# Side-chain changes in a minibinder against a DUF2809 protein

Target, a DUF2809 domain-containing protein from Mycobacteriales: MVSGRSAAWWYCAALALVLGVRATSTLVMGADFAVPGTGWRSVWQLIMVALLVFGVACPHWTDRVALTVGAIYLLATVSEAFDGNTLVAAVPVDMRDRYLHPLFAIAAVVCVLLGRRRARVAV

Starting design, a 68-residue minibinder: DHHLGGAAGGFLAFFFAFLIFDLLSFLRDLYEARREVLRETAGASPEETFARLRERLRAVHRRHDYFQ

Predicted complex (target, then binder):
């Protein structure tokens, strides 16, 4: 029985699925590895997927993984404010990502805090 | 419960719904593009079908060229 899975676990699972499907599809279609290029977006996404899958597989680490991924997207948000068209000079940034990256960061924090709030209430 | 707890739940419901909708929309667009190309190239050579398919599927990827 897998009842009681935390919000942070679902954050890791759902985001890993979405990013993994997108990265795989882009790579299969022949990603562009120019600088900047869609291939580097796929590399970014797969790095995030690796972290998120670790959070899914290792329950002890789920909160830490979610917060780590959230922190990375928060840093991306800040970086985009100063250099708006790429991340690390390689990963192209779409205008929609400027709203999505803060969303991913906020969602990570809310998921972890909600889980910790529920643990305090239950004890 | 506090209204703040309800707001967090609502935000997360929106977040997860958005992720699911976005994934399904992307997959639906890929499927429809594939179907359209196969219909348009009925009777064409496999090379022409493959070239048209690659072009059309890449257009779908460009339309959904966000998420990092």
């Amino acid at each position: 029985m897998v009842s009681g899975r935390s919000a942070a676990w679902w954050y890791c699972a759902a985001l890993a699925l979405v990013l993994g499907v997108r990265a795989t599809s882009t790579l299969v279609m022949g990603a562009d590895f120019a600088v900047p290029g869609t291939g580097w977006r796929s590399v970014w996404q797969l790095i995030m997927v690796a972290l998120l899958v670790f959070g899914v597989a290792c329950p002890h680490w789920t909160d830490r993984v979610a917060l780590t991924v959230g922190a990375i997207y928060l840093l991306a948000t800040v970086s985009e404010a100063f250099d708006g068209n790429t991340l690390v000079a390689a990963v192209p940034v779409d205008m929609r990502d400027r709203y999505l990256h803060p969303l991913f960061a906020i969602a990570a924090v809310v998921c972890v805090l909600l889980g910790r709030r529920r643990a305090r209430v239950a004890v | 419960d506090h209204h703040l707890g309800g707001a967090a739940g609502g935000f997360l419901a929106f977040f997860f719904a958005f992720l699911i909708f976005d994934l399904l929309s992307f997959l639906r667009d890929l499927y429809e593009a594939r179907r359209e190309v196969l219909r348009e190239t009925a009777g064409a050579s496999p090379e022409e079908t493959f070239a048209r398919l690659r072009e059309r599927l890449r257009a779908v990827h460009r339309r959904h060229d966000y998420f990092q």

The site was largely helical. The binder's first helix lay along a hydrophobic stretch of the target that included Ala14, Val18, Leu103 and Val110. Its second helix met target Ser25 and Met29, and its C-terminal tail reached toward target Arg41, Tyr73 and Asp97.

All structures and binding effects described here were computed, and none was measured. Each round applied changes to the binder that was the running best at that point.

## 1. Leu19Val and Asp22His

In the first helix, Leu19 rested against target Ala14, Leu15 and Val18, and Asp22 formed a salt bridge with target Arg22. When modeled together, Leu19Val and Asp22His appeared to enhance binding, and the variant became the running best.

Val19 retained only target Val18, and His22 grazed Val18 and Arg22, so the salt bridge was dispensable here. Binder Phe15 and Phe67 gained contacts with target Leu15 and Leu19, respectively. The smaller valine may have let these rings settle closer, although neither change was tested alone.

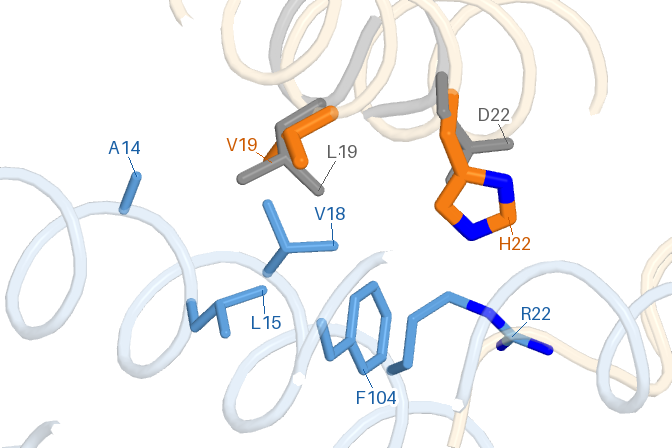
Leu19Val and Asp22His near target Ala14, Leu15, Val18 and Arg22, with old side chains gray, new ones orange and target residues blue. These views use one predicted model apiece and draw its polar contacts as dashes; the text goes by what most predictions agree on, which may be fewer bonds.

## 2. Asp1Gln and Phe67His

The N-terminal Asp1 only brushed target Arg117. In the tail, Phe67 lay among target Val18, Leu19, Leu100 and Phe104, with backbone hydrogen bonds to Gln45 and Asp97. Asp1Gln with Phe67His was predicted to weaken binding greatly and was discarded.

No reliable bound arrangement emerged. A polar imidazole in hydrophobic surroundings seemed a likelier cause than the peripheral change.

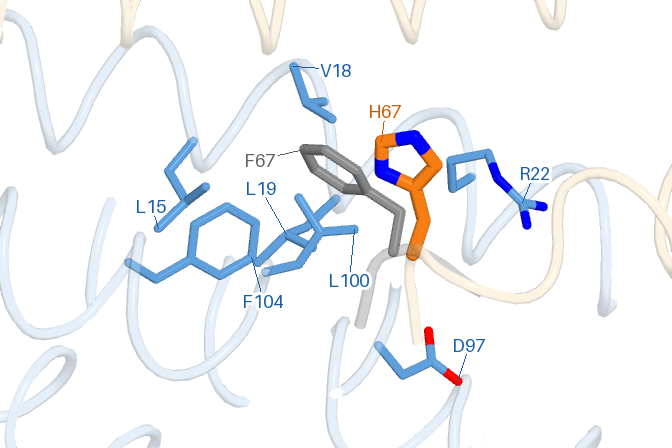
Phe67His among target Val18, Leu19, Leu100 and Phe104.

## 3. Leu57Ile, Arg63Met and Gln68Arg

In the second helix, Leu57 touched target Met29, and the backbone of Arg63 hydrogen-bonded to target Arg96. The terminal Gln68 lay against target Arg41, Asp97 and His101, with hydrogen bonds to Trp44, Tyr73, Pro92 and Asp97. For the Leu57Ile, Arg63Met and Gln68Arg variant, predicted affinity fell far below the running best.

The binder could not be placed with confidence. A long cation beside target Arg41 may have been unfavorable, but the other changes could also have contributed.

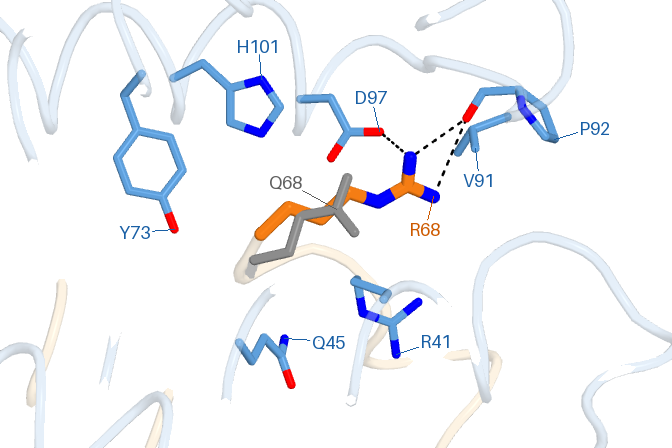
Gln68Arg near target Arg41, Tyr73, Asp97 and His101.

## 4. His22Tyr and Gln68Ile

His22 made only light contact with target Val18 and Arg22, whereas Gln68 held the tail's hydrogen-bond network around target Asp97. Given His22Tyr and Gln68Ile, the variant was expected to fall far short of the running best.

Tyr22 packed against target Val18 and hydrogen-bonded to Arg22. Ile68, however, merely skimmed its surroundings and lost the terminal hydrogen bonds, while binder Phe67 lost target Leu19 and Gln45. A β-branched side chain probably seated the tail poorly.

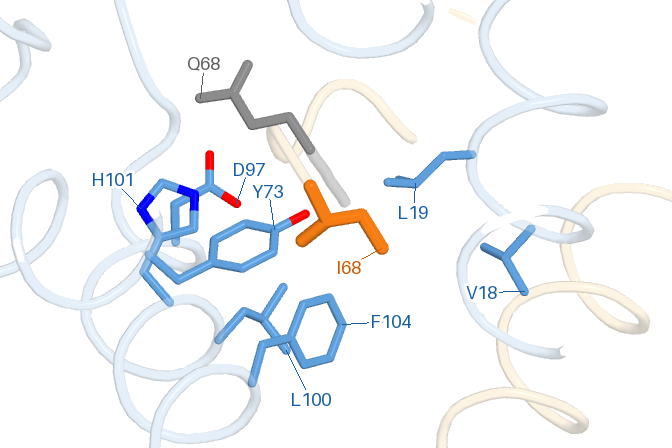
Gln68Ile near target Tyr73, Asp97, His101 and Phe104.

## 5. Val19Ile and Phe67Gln

Binder Val19 touched target Val18, as did Phe67, whose ring also reached target Leu19, Leu100 and Phe104. Against the running best, Val19Ile with Phe67Gln was computed to bind much more weakly.

Ile19 added target Ala14, but Gln67 left the hydrophobic cluster and only grazed target Arg96. Binder residues 63 to 65 also rearranged their polar contacts. As with histidine, a polar side chain at 67 seemed unable to anchor the tail.

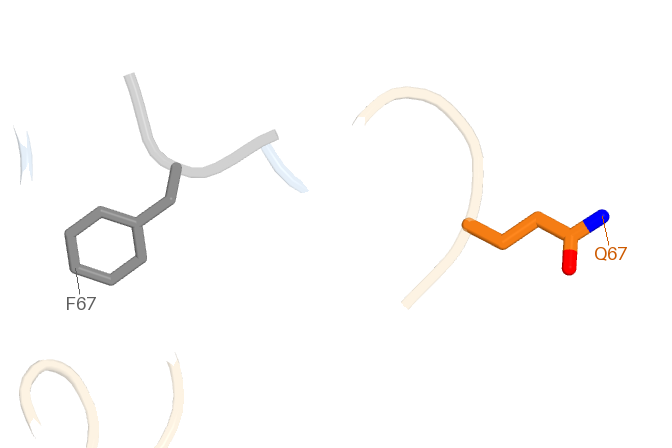
Phe67Gln, with the old binder laid onto the new pose and no target residue close enough to be drawn.

## 6. Phe11Glu and Gln68Met

Phe11, in the first helix, covered target Leu103, Ile106, Ala107 and Val110, and Gln68 sat beside target Arg41, Asp97 and His101. With Phe11Glu and Gln68Met, the complex was predicted to be less stable, so the running best stood.

Glu11 hydrogen-bonded to the backbone of target Ala107 but lost Val110, and placing a carboxylate on this nonpolar patch was probably costly. Met68 turned toward target Val18 and Phe104, keeping only its backbone hydrogen bond to Tyr73.

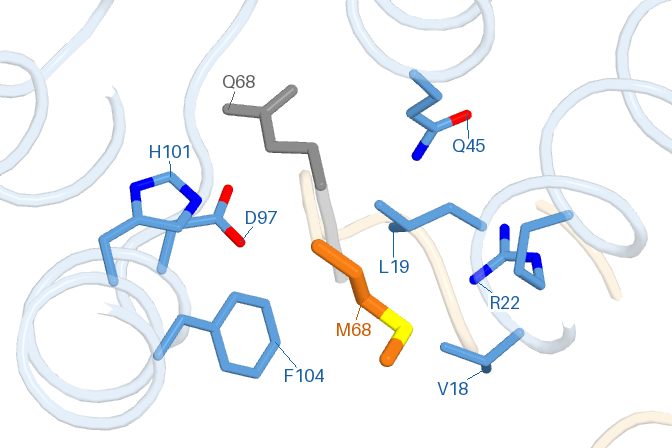
Gln68Met near target Val18, Asp97, His101 and Phe104.

## 7. Phe18Met and Leu57Pro

Binder Phe18 leaned on target Leu100, and binder Leu57 on target Met29. In the model, Phe18Met with Leu57Pro appeared to impair binding severely.

No dependable complex was obtained. Proline lacks the amide hydrogen needed within a helix and may have distorted the second helix, though the loss of the ring at 18 could not be assessed separately.

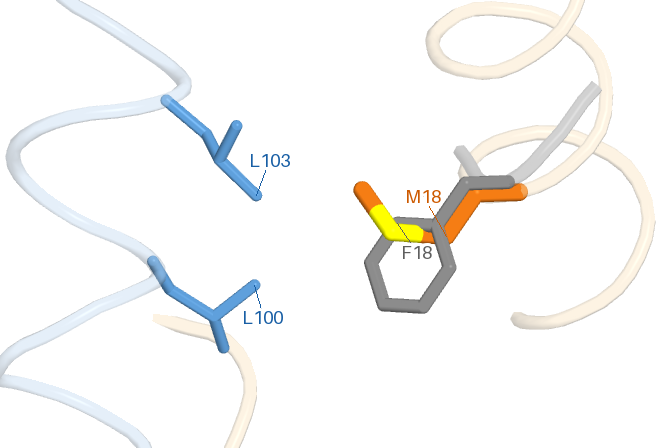
Phe18Met beside target Leu100 and Leu103.

## 8. Phe11Trp and Phe16Val

Phe11 occupied the patch around target Ala107, while binder Phe16 contacted target Trp10, Tyr11, Ala14 and Cys111. Phe11Trp with Phe16Val was predicted to weaken binding sharply.

The placement of the binder became uncertain, leaving no contacts to explain the result. Tryptophan may have crowded one patch, or valine may have underfilled the other.

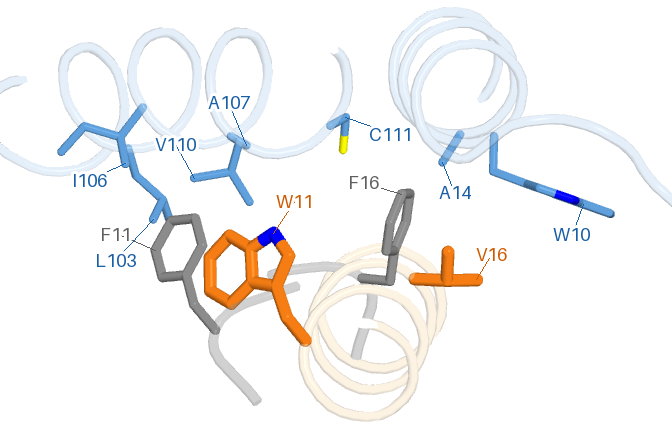
Phe11Trp and Phe16Val near target Trp10, Ala14, Leu103, Ala107 and Val110.

## 9. His61Asn and Gln68Met

His61, in the second helix, hydrogen-bonded to target Ser25 and touched Thr26 and Met29. Gln68 still held its polar network around target Asp97. For the His61Asn and Gln68Met variant, predicted affinity rose, and both changes were carried forward.

The compact amide of Asn61 hydrogen-bonded to target Arg22, Ser25 and Thr26. Met68 kept the backbone hydrogen bonds to target Trp44, Tyr73 and Asp97, and its flexible, nonpolar side chain reached Leu87, Val91 and Val93. Either could have helped. Methionine had sat differently in round 6, suggesting that its fit depended on the accompanying change.

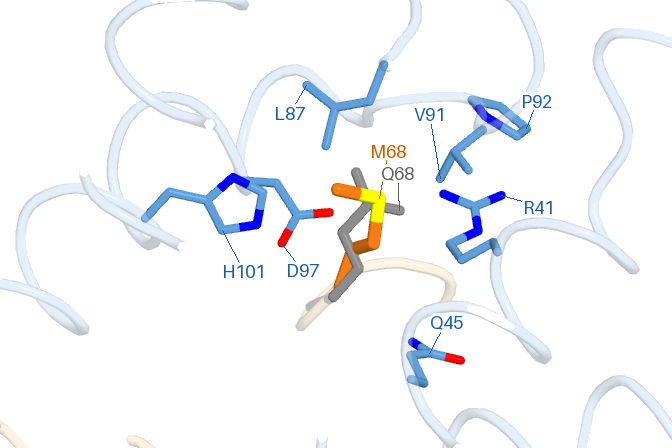
Gln68Met near target Arg41, Leu87, Val91 and His101.

## 10. His2Leu, Phe16Met and Phe67Met

His2 brushed target Arg117, and Phe16 lay on target Trp10, Tyr11 and Ala14. Phe67 now contacted target Val18, Arg22, Leu100 and Phe104. Given His2Leu, Phe16Met and Phe67Met, binding was expected to be far weaker than for the running best.

Leu2 made no lasting contact, and Met16 retained only target Ala14. Met67 kept its backbone hydrogen bonds but lost target Arg22 and Phe104. Both methionines lost aromatic partners, suggesting that hydrophobicity alone did not replace a broad, flat ring.

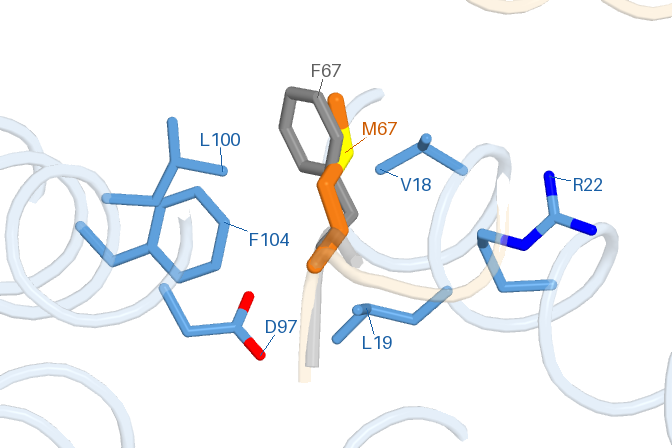
Phe67Met among target Val18, Arg22, Leu100 and Phe104.

## 11. Asn61Tyr and Met68Ser

Asn61 linked target Arg22, Ser25 and Thr26, and Met68 filled the pocket beside target Leu87, Val91 and Val93. Relative to the running best, Asn61Tyr with Met68Ser was modeled as a much weaker binder.

No trustworthy binding mode was found. Tyrosine may have been too bulky for its polar niche, and serine too short to reach the nonpolar pocket.

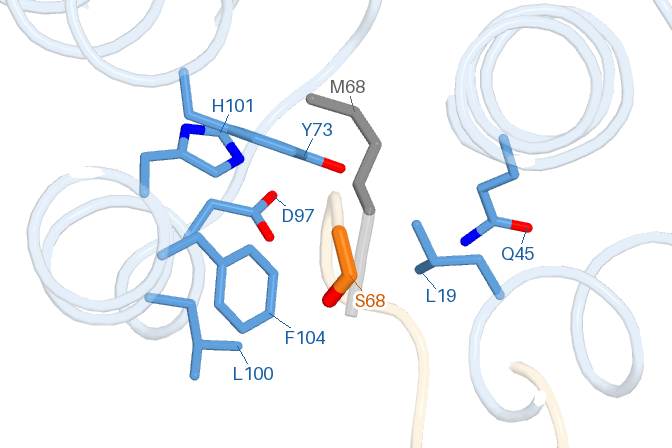
Met68Ser near target Gln45, Tyr73, Asp97 and His101.

## 12. Ala8Met, Leu27Phe and Glu47Arg

In the first helix, Ala8 scarcely reached target Val110. Neither Leu27, farther along that helix, nor Glu47, in the second, contacted the target consistently. With Ala8Met, Leu27Phe and Glu47Arg, the complex was predicted to be more stable, and this variant became the running best.

Met8 packed against target Val110 and Leu114, and Phe27 against target Val21, while Arg47 stayed off the interface. Extending the hydrophobic face at both ends plausibly explained the gain, though no single change could be credited.

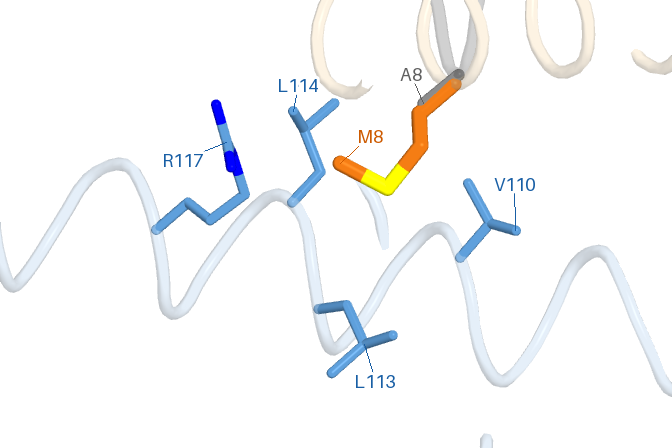
Ala8Met beside target Val110, Leu113, Leu114 and Arg117.

## 13. Phe15Val and Leu57Phe

Binder Phe15 bridged two target helices through Tyr11, Leu15, Phe104 and Ala107, and Leu57 touched target Met29. When modeled, Phe15Val with Leu57Phe appeared to impair binding heavily.

Val15 reached only target Leu103, whereas Phe57 preserved the Met29 contact. The space vacated between the target helices was the more likely cause.

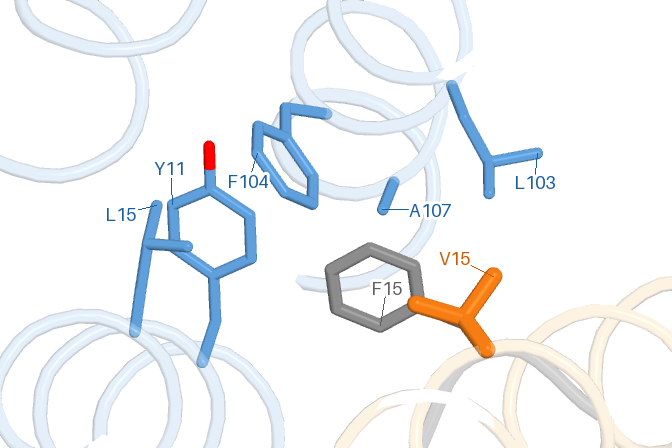
Phe15Val near target Tyr11, Leu15, Leu103, Phe104 and Ala107.

## 14. Asn61Tyr, Asp65Tyr and Tyr66Gln

Asn61 hydrogen-bonded around target Ser25. In the tail, Asp65 formed a salt bridge with target Arg41, and Tyr66 lay on target Asp94, Arg96 and Leu100. Asn61Tyr, Asp65Tyr and Tyr66Gln together were predicted to weaken binding drastically.

As in the earlier round with Tyr61, the bound position was unresolved. Crowding at 61, loss of the charge pair and removal of the ring at 66 were all possible causes.

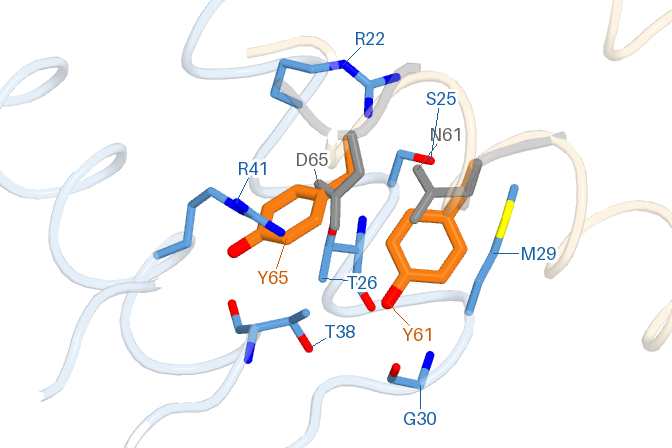
Asp65Tyr and Asn61Tyr near target Arg22, Ser25, Thr26 and Arg41, with the variant laid onto the earlier design's pose.

## 15. Phe11Tyr and His22Trp

Phe11 covered target Leu103, Ile106, Ala107 and Val110. His22 by now packed against target Val18 and hydrogen-bonded to Arg22. For the Phe11Tyr and His22Trp variant, computed affinity fell steeply.

Tyr11 kept the same partners and added a hydrogen bond to the backbone of target Leu103. Trp22 contacted target Val18, Val21 and Arg22 without the hydrogen bond, while binder Leu12, Leu23 and Phe26 lost target Ala107, Val21 and Arg22, respectively. The indole may have displaced its neighbors, and burying the tyrosine hydroxyl may also have been costly.

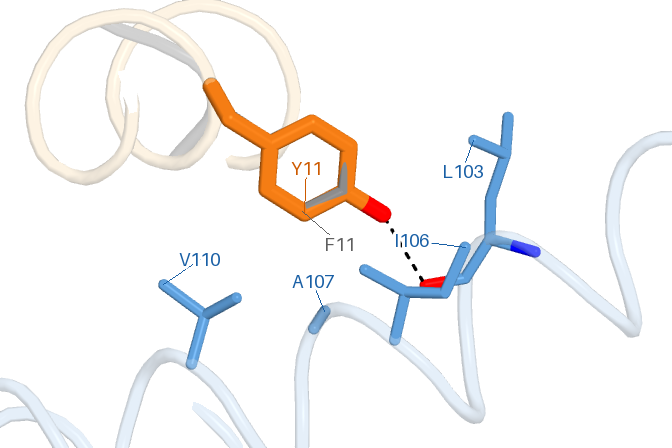
Phe11Tyr against target Leu103, Ile106, Ala107 and Val110.

## 16. Phe11Leu and Asp65Leu

Phe11 lay on the nonpolar patch around target Ala107, and Asp65 paired with target Arg41. Given Phe11Leu and Asp65Leu, the variant was expected to bind far less well than the running best.

No credible complex resulted. Leucine offers less surface than phenylalanine and cannot form a salt bridge, so either change could have been responsible.

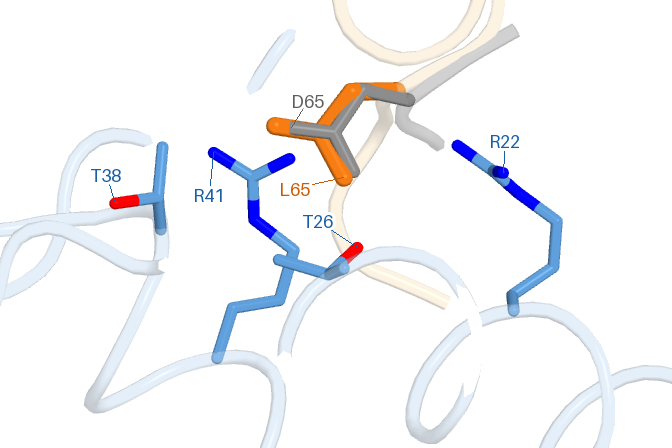
Asp65Leu near target Arg22, Thr26, Thr38 and Arg41.

## The best design and the target's preferences

The round 12 variant was best overall, with a confidently modeled interface and far stronger predicted binding than the starting design. It carried Ala8Met, Leu19Val, Asp22His, Leu27Phe, Glu47Arg, His61Asn and Gln68Met.

Final sequence: DHHLGGAMGGFLAFFFAFVIFHLLSFFRDLYEARREVLRETAGASPRETFARLRERLRAVNRRHDYFM

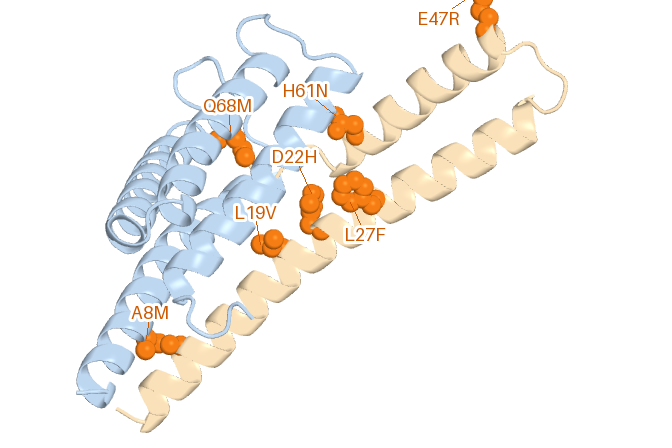
The whole final complex, with the target pale blue, the binder pale orange and side chains that differ from the start as orange spheres.

Because changes always came in groups, preferences at single positions remained inferences. The predictions favored a long hydrophobic face on the binder's first helix, with phenylalanines at 11, 15 and 16, a compact valine at 19, and Met8 and Phe27 extending the ends. Near target Arg22, they favored moderately sized hydrogen-bonding side chains, His22 and Asn61. In the tail, they favored Asp65 opposite target Arg41, Phe67 against target Val18, Leu100 and Phe104, and a long, unbranched, neutral residue at 68 that preserved the backbone hydrogen bonds.

The predictions disfavored variants that replaced phenylalanine at 11, 15, 16 or 67, placed larger rings at 22 or 61, removed the acid at 65, put proline within the second helix, or ended in a charged, β-branched or very short side chain.